The target was the Fibrinogen C-terminal domain-containing protein from the fruit fly Drosophila erecta: MTASEPQELLVLLEDYKQDKRYQLYDNFTIGPEDKKYILESTGKSIGDAGDSLEYHLGMSFSTIDRKNDWTGPTGCAQQFKGAWWFRSCLTSHLFGLFGEDQSGRGILWTTFRDVPYVMKRAQMMIRPRRVSQSLG
The binder was a nanobody, a single antibody domain of 119 residues, and its starting sequence was: EVQLVESGGGVVQPGGSLRLSCAASGSIFRIQASAWYRQAPGKQRELVALINIYGFIISADSVKGRFTISRVNAKDTVYLQMNSLRPEDTALYYCYMEVKKNKRYSPYWGQGTLVTVSS

The two are predicted to dock like this:
Amino acid sequence: MTASEPQELLVLLEDYKQDKRYQLYDNFTIGPEDKKYILESTGKSIGDAGDSLEYHLGMSFSTIDRKNDWTGPTGCAQQFKGAWWFRSCLTSHLFGLFGEDQSGRGILWTTFRDVPYVMKRAQMMIRPRRVSQSLG
Amino acid sequence: EVQLVESGGGVVQPGGSLRLSCAASGSIFRIQASAWYRQAPGKQRELVALINIYGFIISADSVKGRFTISRVNAKDTVYLQMNSLRPEDTALYYCYMEVKKNKRYSPYWGQGTLVTVSS
Repeated sequence: MTASEPQELLVLLEDYKQDKRYQLYDNFTIGPEDKKYILESTGKSIGDAGDSLEYHLGMSFSTIDRKNDWTGPTGCAQQFKGAWWFRSCLTSHLFGLFGEDQSGRGILWTTFRDVPYVMKRAQMMIRPRRVSQSLG
Repeated sequence: EVQLVESGGGVVQPGGSLRLSCAASGSIFRIQASAWYRQAPGKQRELVALINIYGFIISADSVKGRFTISRVNAKDTVYLQMNSLRPEDTALYYCYMEVKKNKRYSPYWGQGTLVTVSS
């Protein structure tokens, strides 16, 4: 079986000062369910939002009911009221509580301003990469 | 490797206070996150509080308003200020640090410091 076409991930962010930024990743890969949807790769990225996914590489996806982070039985997902590729715990979390501006429970992309700044909006969009790299 | 040294544990009466400290030493490293965990007899180890390199702080609901985590980056040291202590806070308290070295993130644990809250 040939490998599937590489995917690009576009992250679009807006803060409460109406500053809009993006980060584009050229090789976004998530493992299957039996690997707990591990964040396998993000490739290289460009953009003015900065790379707040690199810290999460290699982590399985965690939810309130499924703890896959490094923090022990309580887990990051329960503490942050969300779902993400948590580690100890995060530099980003796009499924955070809407409007929350405290202690890591909001929508976060820390490289946006290099501080724990809550985003007003976030979007993740996935598309096939335009250039095929199938070399046999 | 990185070594973690905890201090500040002891015996205290209910309502009292203690301050735990944990200093990191060893190879050149960057601390990505620091935390305190605790394990009471017969219970699973649980997160008490965590602070990361960006200053995000989380705490267990059972200690909110009573315990405060802080750090001093110049000393690679994390603290836990424990106020209004209760008997159920009795546990072995572990320092935890996640350290970034050459694009790798590795967990390190201290040996633990005992806190006993009894009348």

Both chains are numbered sequentially from their first residue as shown. All structures and binding effects described here were computed, not measured in the lab.

The site on the target had two characters. On one side sat Tyr55 and Trp70, two aromatic residues, with the charged Glu54 and Arg87 beside them. The other side was more mixed: Phe80, Leu90, Leu108 and Pro116 offered nonpolar surface, while Gln79, Ser88, Gly104 and Thr110 lay among them.

In the starting model, the binder's third variable loop (CDR3) covered the aromatic side. Its Glu98 hydrogen-bonded to the target's Tyr55 and lay against Trp70 and Arg87, Tyr105 hydrogen-bonded to the target's Glu54, Tyr96 reached Ser88, and Pro107 rested on Trp70. The second loop (CDR2) covered the other side, with Phe56 against Gly104, Leu108, Thr110 and Pro116, and Ile58 against Gln79 and Phe80. This was the first parent sequence.

The first variant carried three mutations: histidine in place of Asn52, arginine in place of Ser59, and tyrosine in place of Glu98. It was predicted to bind far worse than the parent sequence, which was kept. Asn52 and Ser59, both in CDR2, had made only marginal contact, with the target's Leu90 and Gln79. Glu98 had much more to lose, and tyrosine removed its negative charge beside the target's Arg87, which may have contributed. The model gave no reliable placement for the variant, so the three effects could not be separated.

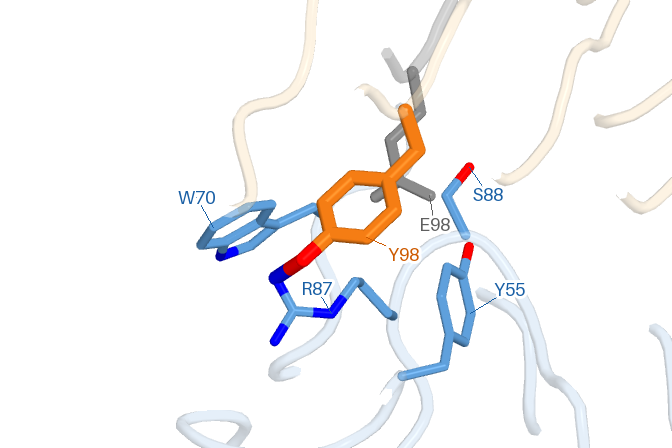
Tyrosine in place of Glu98, near the target's Tyr55, Trp70, Arg87 and Ser88, with the old side chain in gray, the new one in orange and the target's residues in blue. These views use one predicted model apiece and draw its polar contacts as dashes; the description keeps to bonds found in a majority of the models.

Another variant had a single mutation in CDR3, alanine in place of Ser106. Predicted affinity stayed about the same, and the parent sequence was unchanged. Serine had only grazed the target's Trp70, and alanine did likewise, so losing a small polar group there probably cost little. The binder's Glu98 also formed a salt bridge with the target's Arg87 in this model, without a visible gain in the prediction.

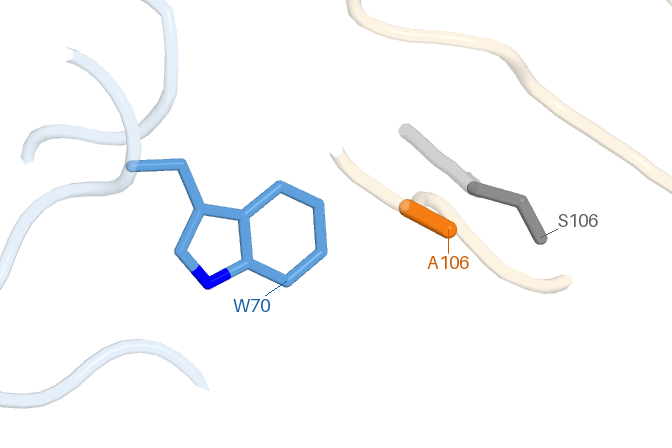
Alanine in place of Ser106, near the target's Trp70.

Then came aspartate in place of Phe56, asparagine in place of Ile58, and tyrosine in place of Lys103. The modelled interaction became much weaker, and the mutations were dropped. In the parent sequence, Phe56 and Ile58 supplied much of CDR2's nonpolar contact, including Ile58's packing on the target's Phe80. A charged and a polar side chain were probably poor substitutes. Lys103, in CDR3, had only brushed the target's Glu54. With no dependable pose for the variant, its share of the loss remained unknown.

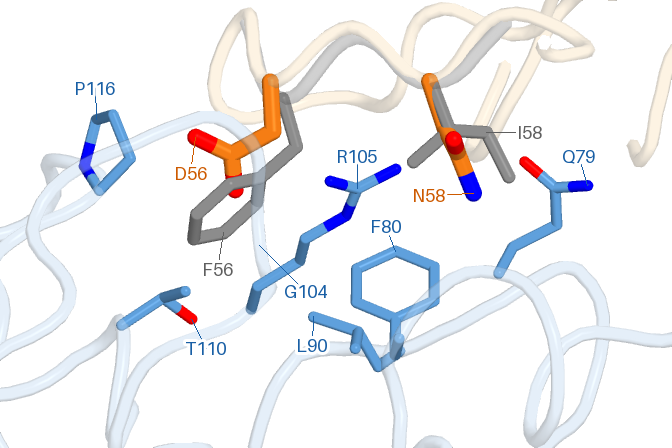
Aspartate in place of Phe56 and asparagine in place of Ile58, with the variant laid onto the earlier design's pose, near the target's Gln79, Phe80, Leu90, Gly104, Arg105, Thr110 and Pro116.

Tryptophan in place of Glu98 was tested alone. The predicted effect was strongly negative, so glutamate stayed. Here the loss belonged to one position. Glu98 had combined a hydrogen bond to the target's Tyr55 with contacts to Trp70 and Arg87. Tryptophan is bulky and uncharged, and the loss of negative charge near Arg87 is a plausible reason for the drop, though the variant's own contacts could not be read with confidence.

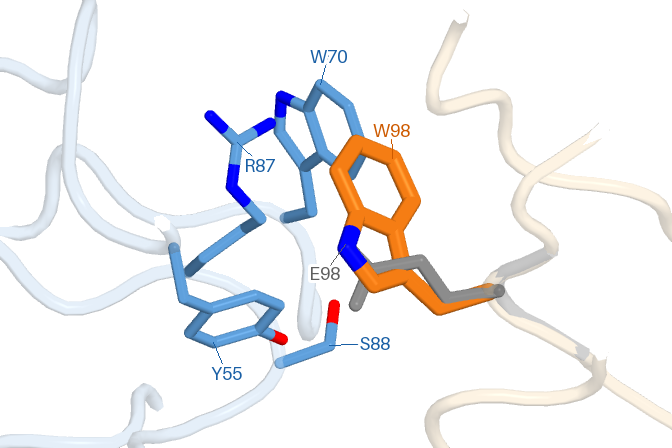
Tryptophan in place of Glu98, with the variant laid onto the earlier design's pose, near the target's Tyr55, Trp70, Arg87 and Ser88.

The following variant combined aspartate in place of Tyr54, phenylalanine in place of Tyr105, and glycine in place of Ser106. It was predicted to bind worse than the parent sequence and was not carried forward. Tyr54, in CDR2, had packed on the target's Thr110. Tyr105, in CDR3, had touched Tyr55, Trp70 and Arg87 while hydrogen-bonding to Glu54. Phenylalanine keeps the ring but lacks the hydroxyl, so that hydrogen bond was a likely casualty. No confident structure emerged to show which of the three mutations mattered most.

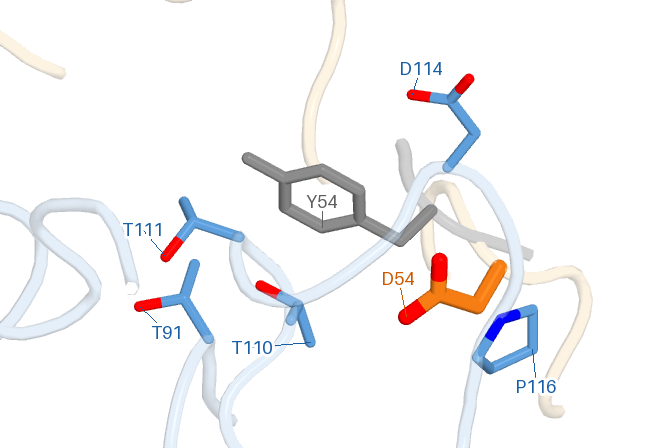
Aspartate in place of Tyr54, near the target's Thr91, Thr110, Thr111, Asp114 and Pro116.

With asparagine in place of Ser59, the prediction barely moved, and the parent sequence stood. This CDR2 residue sat at the edge of the interface. Serine had skimmed the target's Gln79, and asparagine held no steady contact at all. A small, marginal contact probably had little to give up. The salt bridge between the binder's Glu98 and the target's Arg87 appeared here too, again with no clear change in predicted affinity.

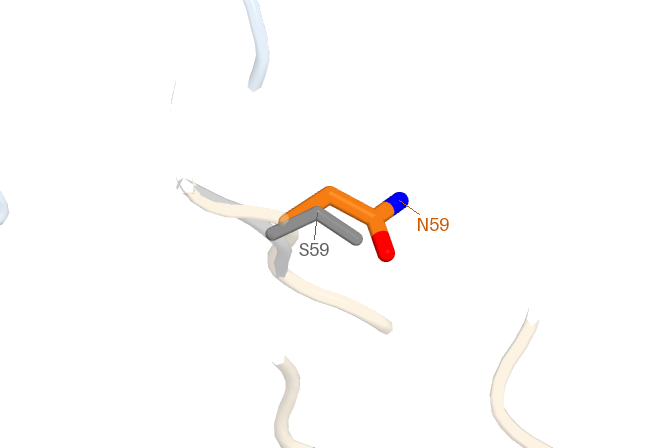
Asparagine in place of Ser59, with the old binder laid onto the new pose and no target residue close enough to be drawn.

Methionine in place of Asn52 was another single mutation in CDR2. It was predicted to improve binding, and the methionine was carried into a new parent sequence. Asparagine had barely met the target's Leu90, whereas methionine made light contact with Ser88, Cys89 and Leu90. Its longer, nonpolar side chain probably suited this stretch better than a short polar one.

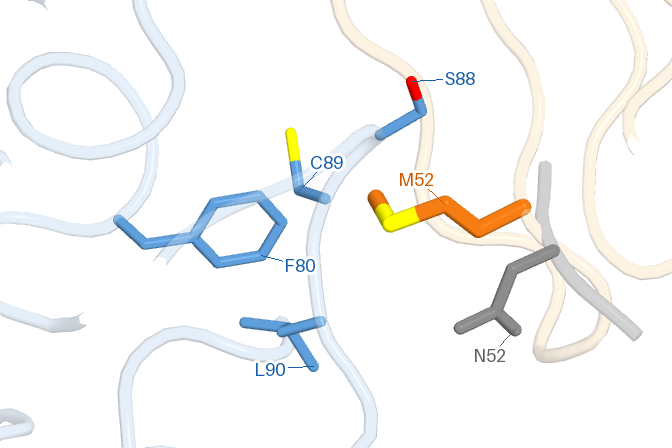
Methionine in place of Asn52, near the target's Phe80, Ser88, Cys89 and Leu90.

Against that parent, a variant brought together aspartate in place of Met52, leucine in place of Phe56, and lysine in place of Arg104. Predicted affinity fell, and methionine, phenylalanine and arginine were all retained. Aspartate kept only a faint contact with the target's Leu90, and its charge was probably a poor match for that nonpolar neighbor. Leucine still packed on Phe80 and Pro116 and picked up Leu90, but it lost Gly104 and Leu108. Residue 104, in CDR3, had no steady target contact before or after. The drop could not be assigned to one mutation.

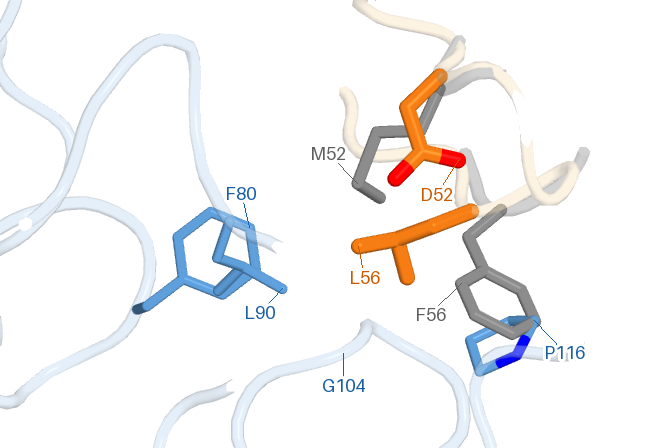
Leucine in place of Phe56 and aspartate in place of Met52, with the old binder laid onto the new pose, near the target's Phe80, Leu90, Gly104 and Pro116.

A different trio followed: isoleucine in place of Phe56, aspartate in place of Glu98, and lysine in place of Arg104. This variant was predicted to bind better, and all three mutations entered the parent sequence. Isoleucine kept contact with the target's Phe80 and Gly104 but gave up Leu108 and Pro116. Aspartate preserved the negative charge at position 98, and with it the hydrogen bond to Tyr55, while forming a salt bridge with Arg87. That may have helped, although the earlier salt bridges had brought no clear gain. Lys104 still lacked a steady contact, and Tyr54 now packed on the target's Asp114. The benefit belonged to the set, not to any one member.

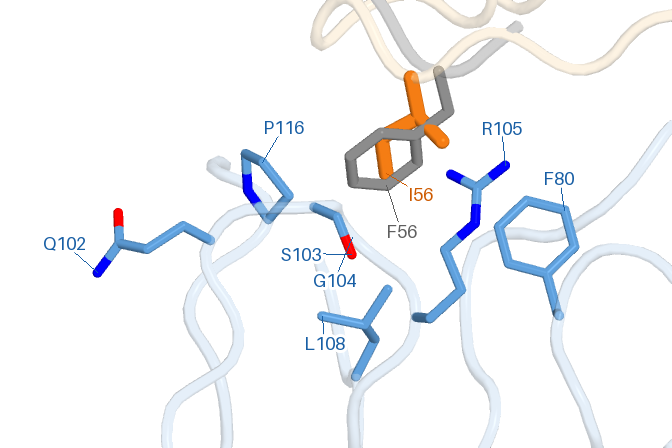
Isoleucine in place of Phe56, near the target's Phe80, Gln102, Ser103, Gly104, Arg105, Leu108 and Pro116.

Lysine in place of Pro107, at the far end of CDR3, was tried alone. The modelled interaction grew much stronger, and lysine joined the parent sequence. Proline had rested on the target's Trp70, and lysine did too, so the list of contacts at this position did not change. One possible reason is that lysine's positive charge interacts favorably with the electron-rich tryptophan ring. The binder's Tyr105 also showed its hydrogen bond to the target's Glu54 in this model.

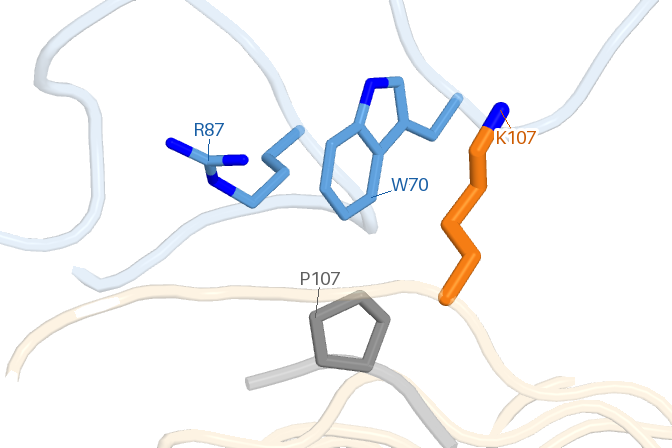
Lysine in place of Pro107, near the target's Trp70 and Arg87.

The next set was asparagine in place of Met52, arginine in place of Lys104, and proline in place of Lys107. It was predicted to impair binding severely, and the parent sequence was left alone. Met52 had by now settled against the target's Phe80, Ser88 and Cys89. Asparagine exchanged those contacts for a hydrogen bond to the backbone of Leu90, which evidently did not rescue the variant. Pro107 still touched Trp70 but brought no charge, a likely part of the loss. Elsewhere, Leu47 let go of the target's Thr74 and Asp98 of Ser88, while Tyr54 gained Thr91.

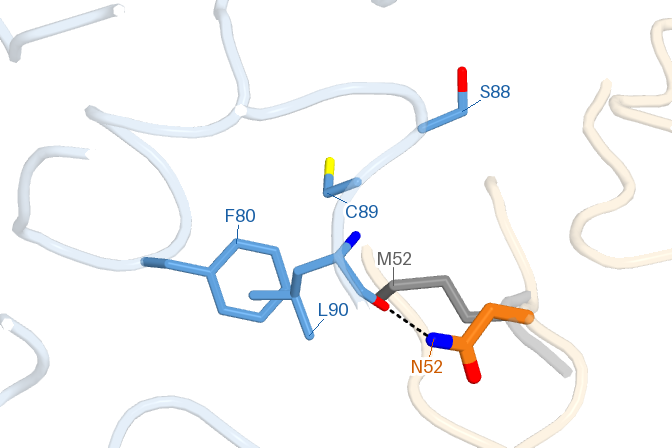
Asparagine in place of Met52, near the target's Phe80, Ser88, Cys89 and Leu90.

Methionine in place of Lys107 asked a narrower question, since methionine is also long and flexible but uncharged. The variant was predicted to bind worse, and lysine stayed. Methionine still packed on the target's Trp70, so contact alone did not account for lysine's advantage, and its positive charge remained the simplest explanation. The model also lost the hydrogen bond from the binder's Tyr37 to the backbone of the target's Thr71, even as Asp98 formed a salt bridge with Arg87.

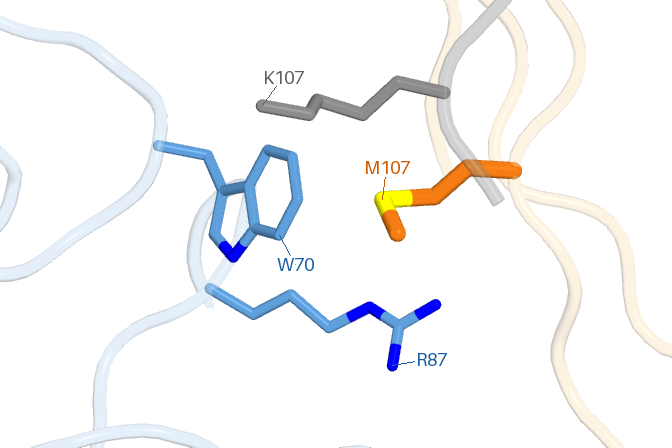
Methionine in place of Lys107, near the target's Trp70 and Arg87.

Three contact positions changed together in another variant: valine in place of Ile58, tyrosine in place of Asp98, and lysine in place of Tyr105. Predicted affinity dropped steeply, and none was kept. Asp98 had hydrogen-bonded to the target's Tyr55, and Tyr105 to Glu54, with broad packing around both. Tyrosine at position 98 again removed a negative charge from the neighborhood of Arg87, which probably hurt. Valine was the mildest change, merely a smaller nonpolar side chain. Without a trustworthy pose, the damage could not be divided among them.

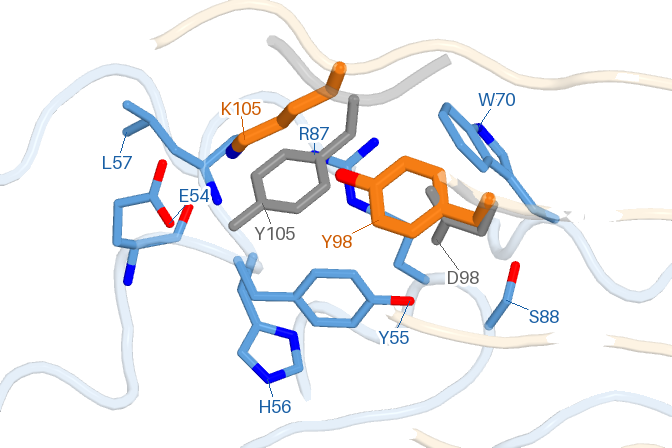
Tyrosine in place of Asp98 and lysine in place of Tyr105, with the variant laid onto the earlier design's pose, near the target's Glu54, Tyr55, His56, Leu57, Trp70, Arg87 and Ser88.

Asparagine in place of Met52, phenylalanine in place of Ile56, and proline in place of Lys107 formed the next combination. The predicted effect was strongly negative, and the parent sequence held. Phe56 packed on the same target residues as Ile56, namely Phe80, Gly104 and Pro116, so the contacts there offered no explanation. Asn52 fell back to slight contact with Ser88 and Leu90, and its shorter, polar side chain was probably a poorer fit. Pro107 kept its place on Trp70 without lysine's charge.

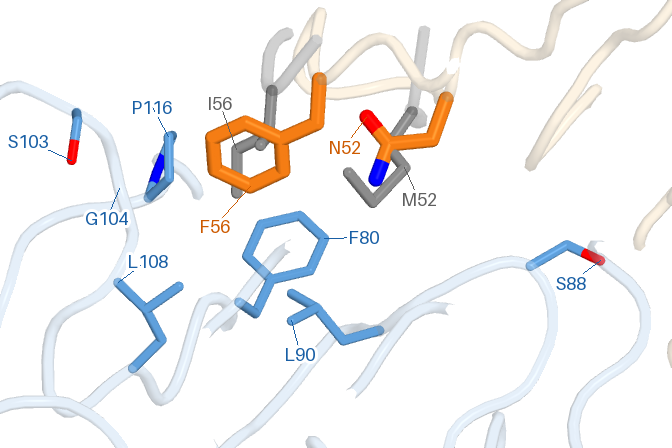
Phenylalanine in place of Ile56 and asparagine in place of Met52, near the target's Phe80, Ser88, Leu90, Ser103, Gly104, Leu108 and Pro116.

Phenylalanine in place of Tyr96, in CDR3, removed a single hydroxyl. The prediction came out about even, so tyrosine was kept. Tyr96 had hydrogen-bonded to the target's Ser88 and packed on it, while phenylalanine only skimmed Ser88 and Trp70. In exchange, the binder's Asp98 formed a hydrogen bond to Ser88, which may have offset the loss.

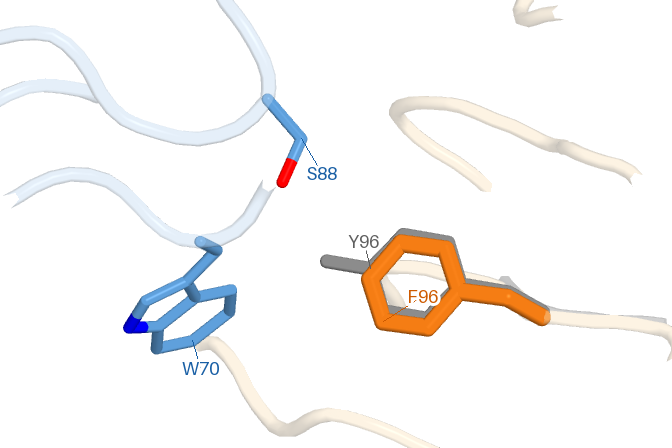
Phenylalanine in place of Tyr96, near the target's Trp70 and Ser88.

The best design overall was therefore the parent sequence created by the lysine at position 107. It differed from the start by Met52, Ile56, Asp98, Lys104 and Lys107, and was predicted to bind far better: EVQLVESGGGVVQPGGSLRLSCAASGSIFRIQASAWYRQAPGKQRELVALIMIYGIIISADSVKGRFTISRVNAKDTVYLQMNSLRPEDTALYYCYMDVKKNKKYSKYWGQGTLVTVSS

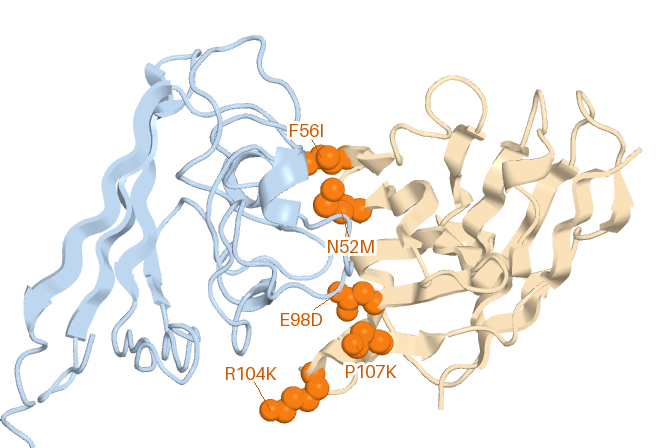
The whole final complex, with the target in pale blue, the binder in pale orange, and the side chains that differ from the start shown as orange spheres.

From a binder, this target seemed to want a negative charge at position 98, facing Tyr55 and Arg87. Glutamate and aspartate both served in the models, whereas tryptophan alone was predicted to be very damaging, and tyrosine appeared in two variants that fared just as badly. Position 107, over Trp70, favored lysine; proline and methionine touched the same residue but were predicted to do less well.

Position 52 favored a long, nonpolar side chain. Methionine beat asparagine in a direct comparison, while aspartate and the return of asparagine appeared only in losing combinations. Position 56 accepted phenylalanine or isoleucine, and the evidence against aspartate there came from a mixed variant. Ile58, Tyr54 and Tyr105 looked worth keeping for their contacts, but they were never altered alone, so their individual value remained uncertain.

Some positions were forgiving. Alanine at 106, asparagine at 59 and phenylalanine at 96 hardly changed the prediction. Lys104 touched nothing steadily, and its own contribution was never isolated. Overall, the predictions favored keeping the acidic residue at 98 and the lysine at 107, filling the Phe80 side with nonpolar side chains, and avoiding acidic or short polar replacements there.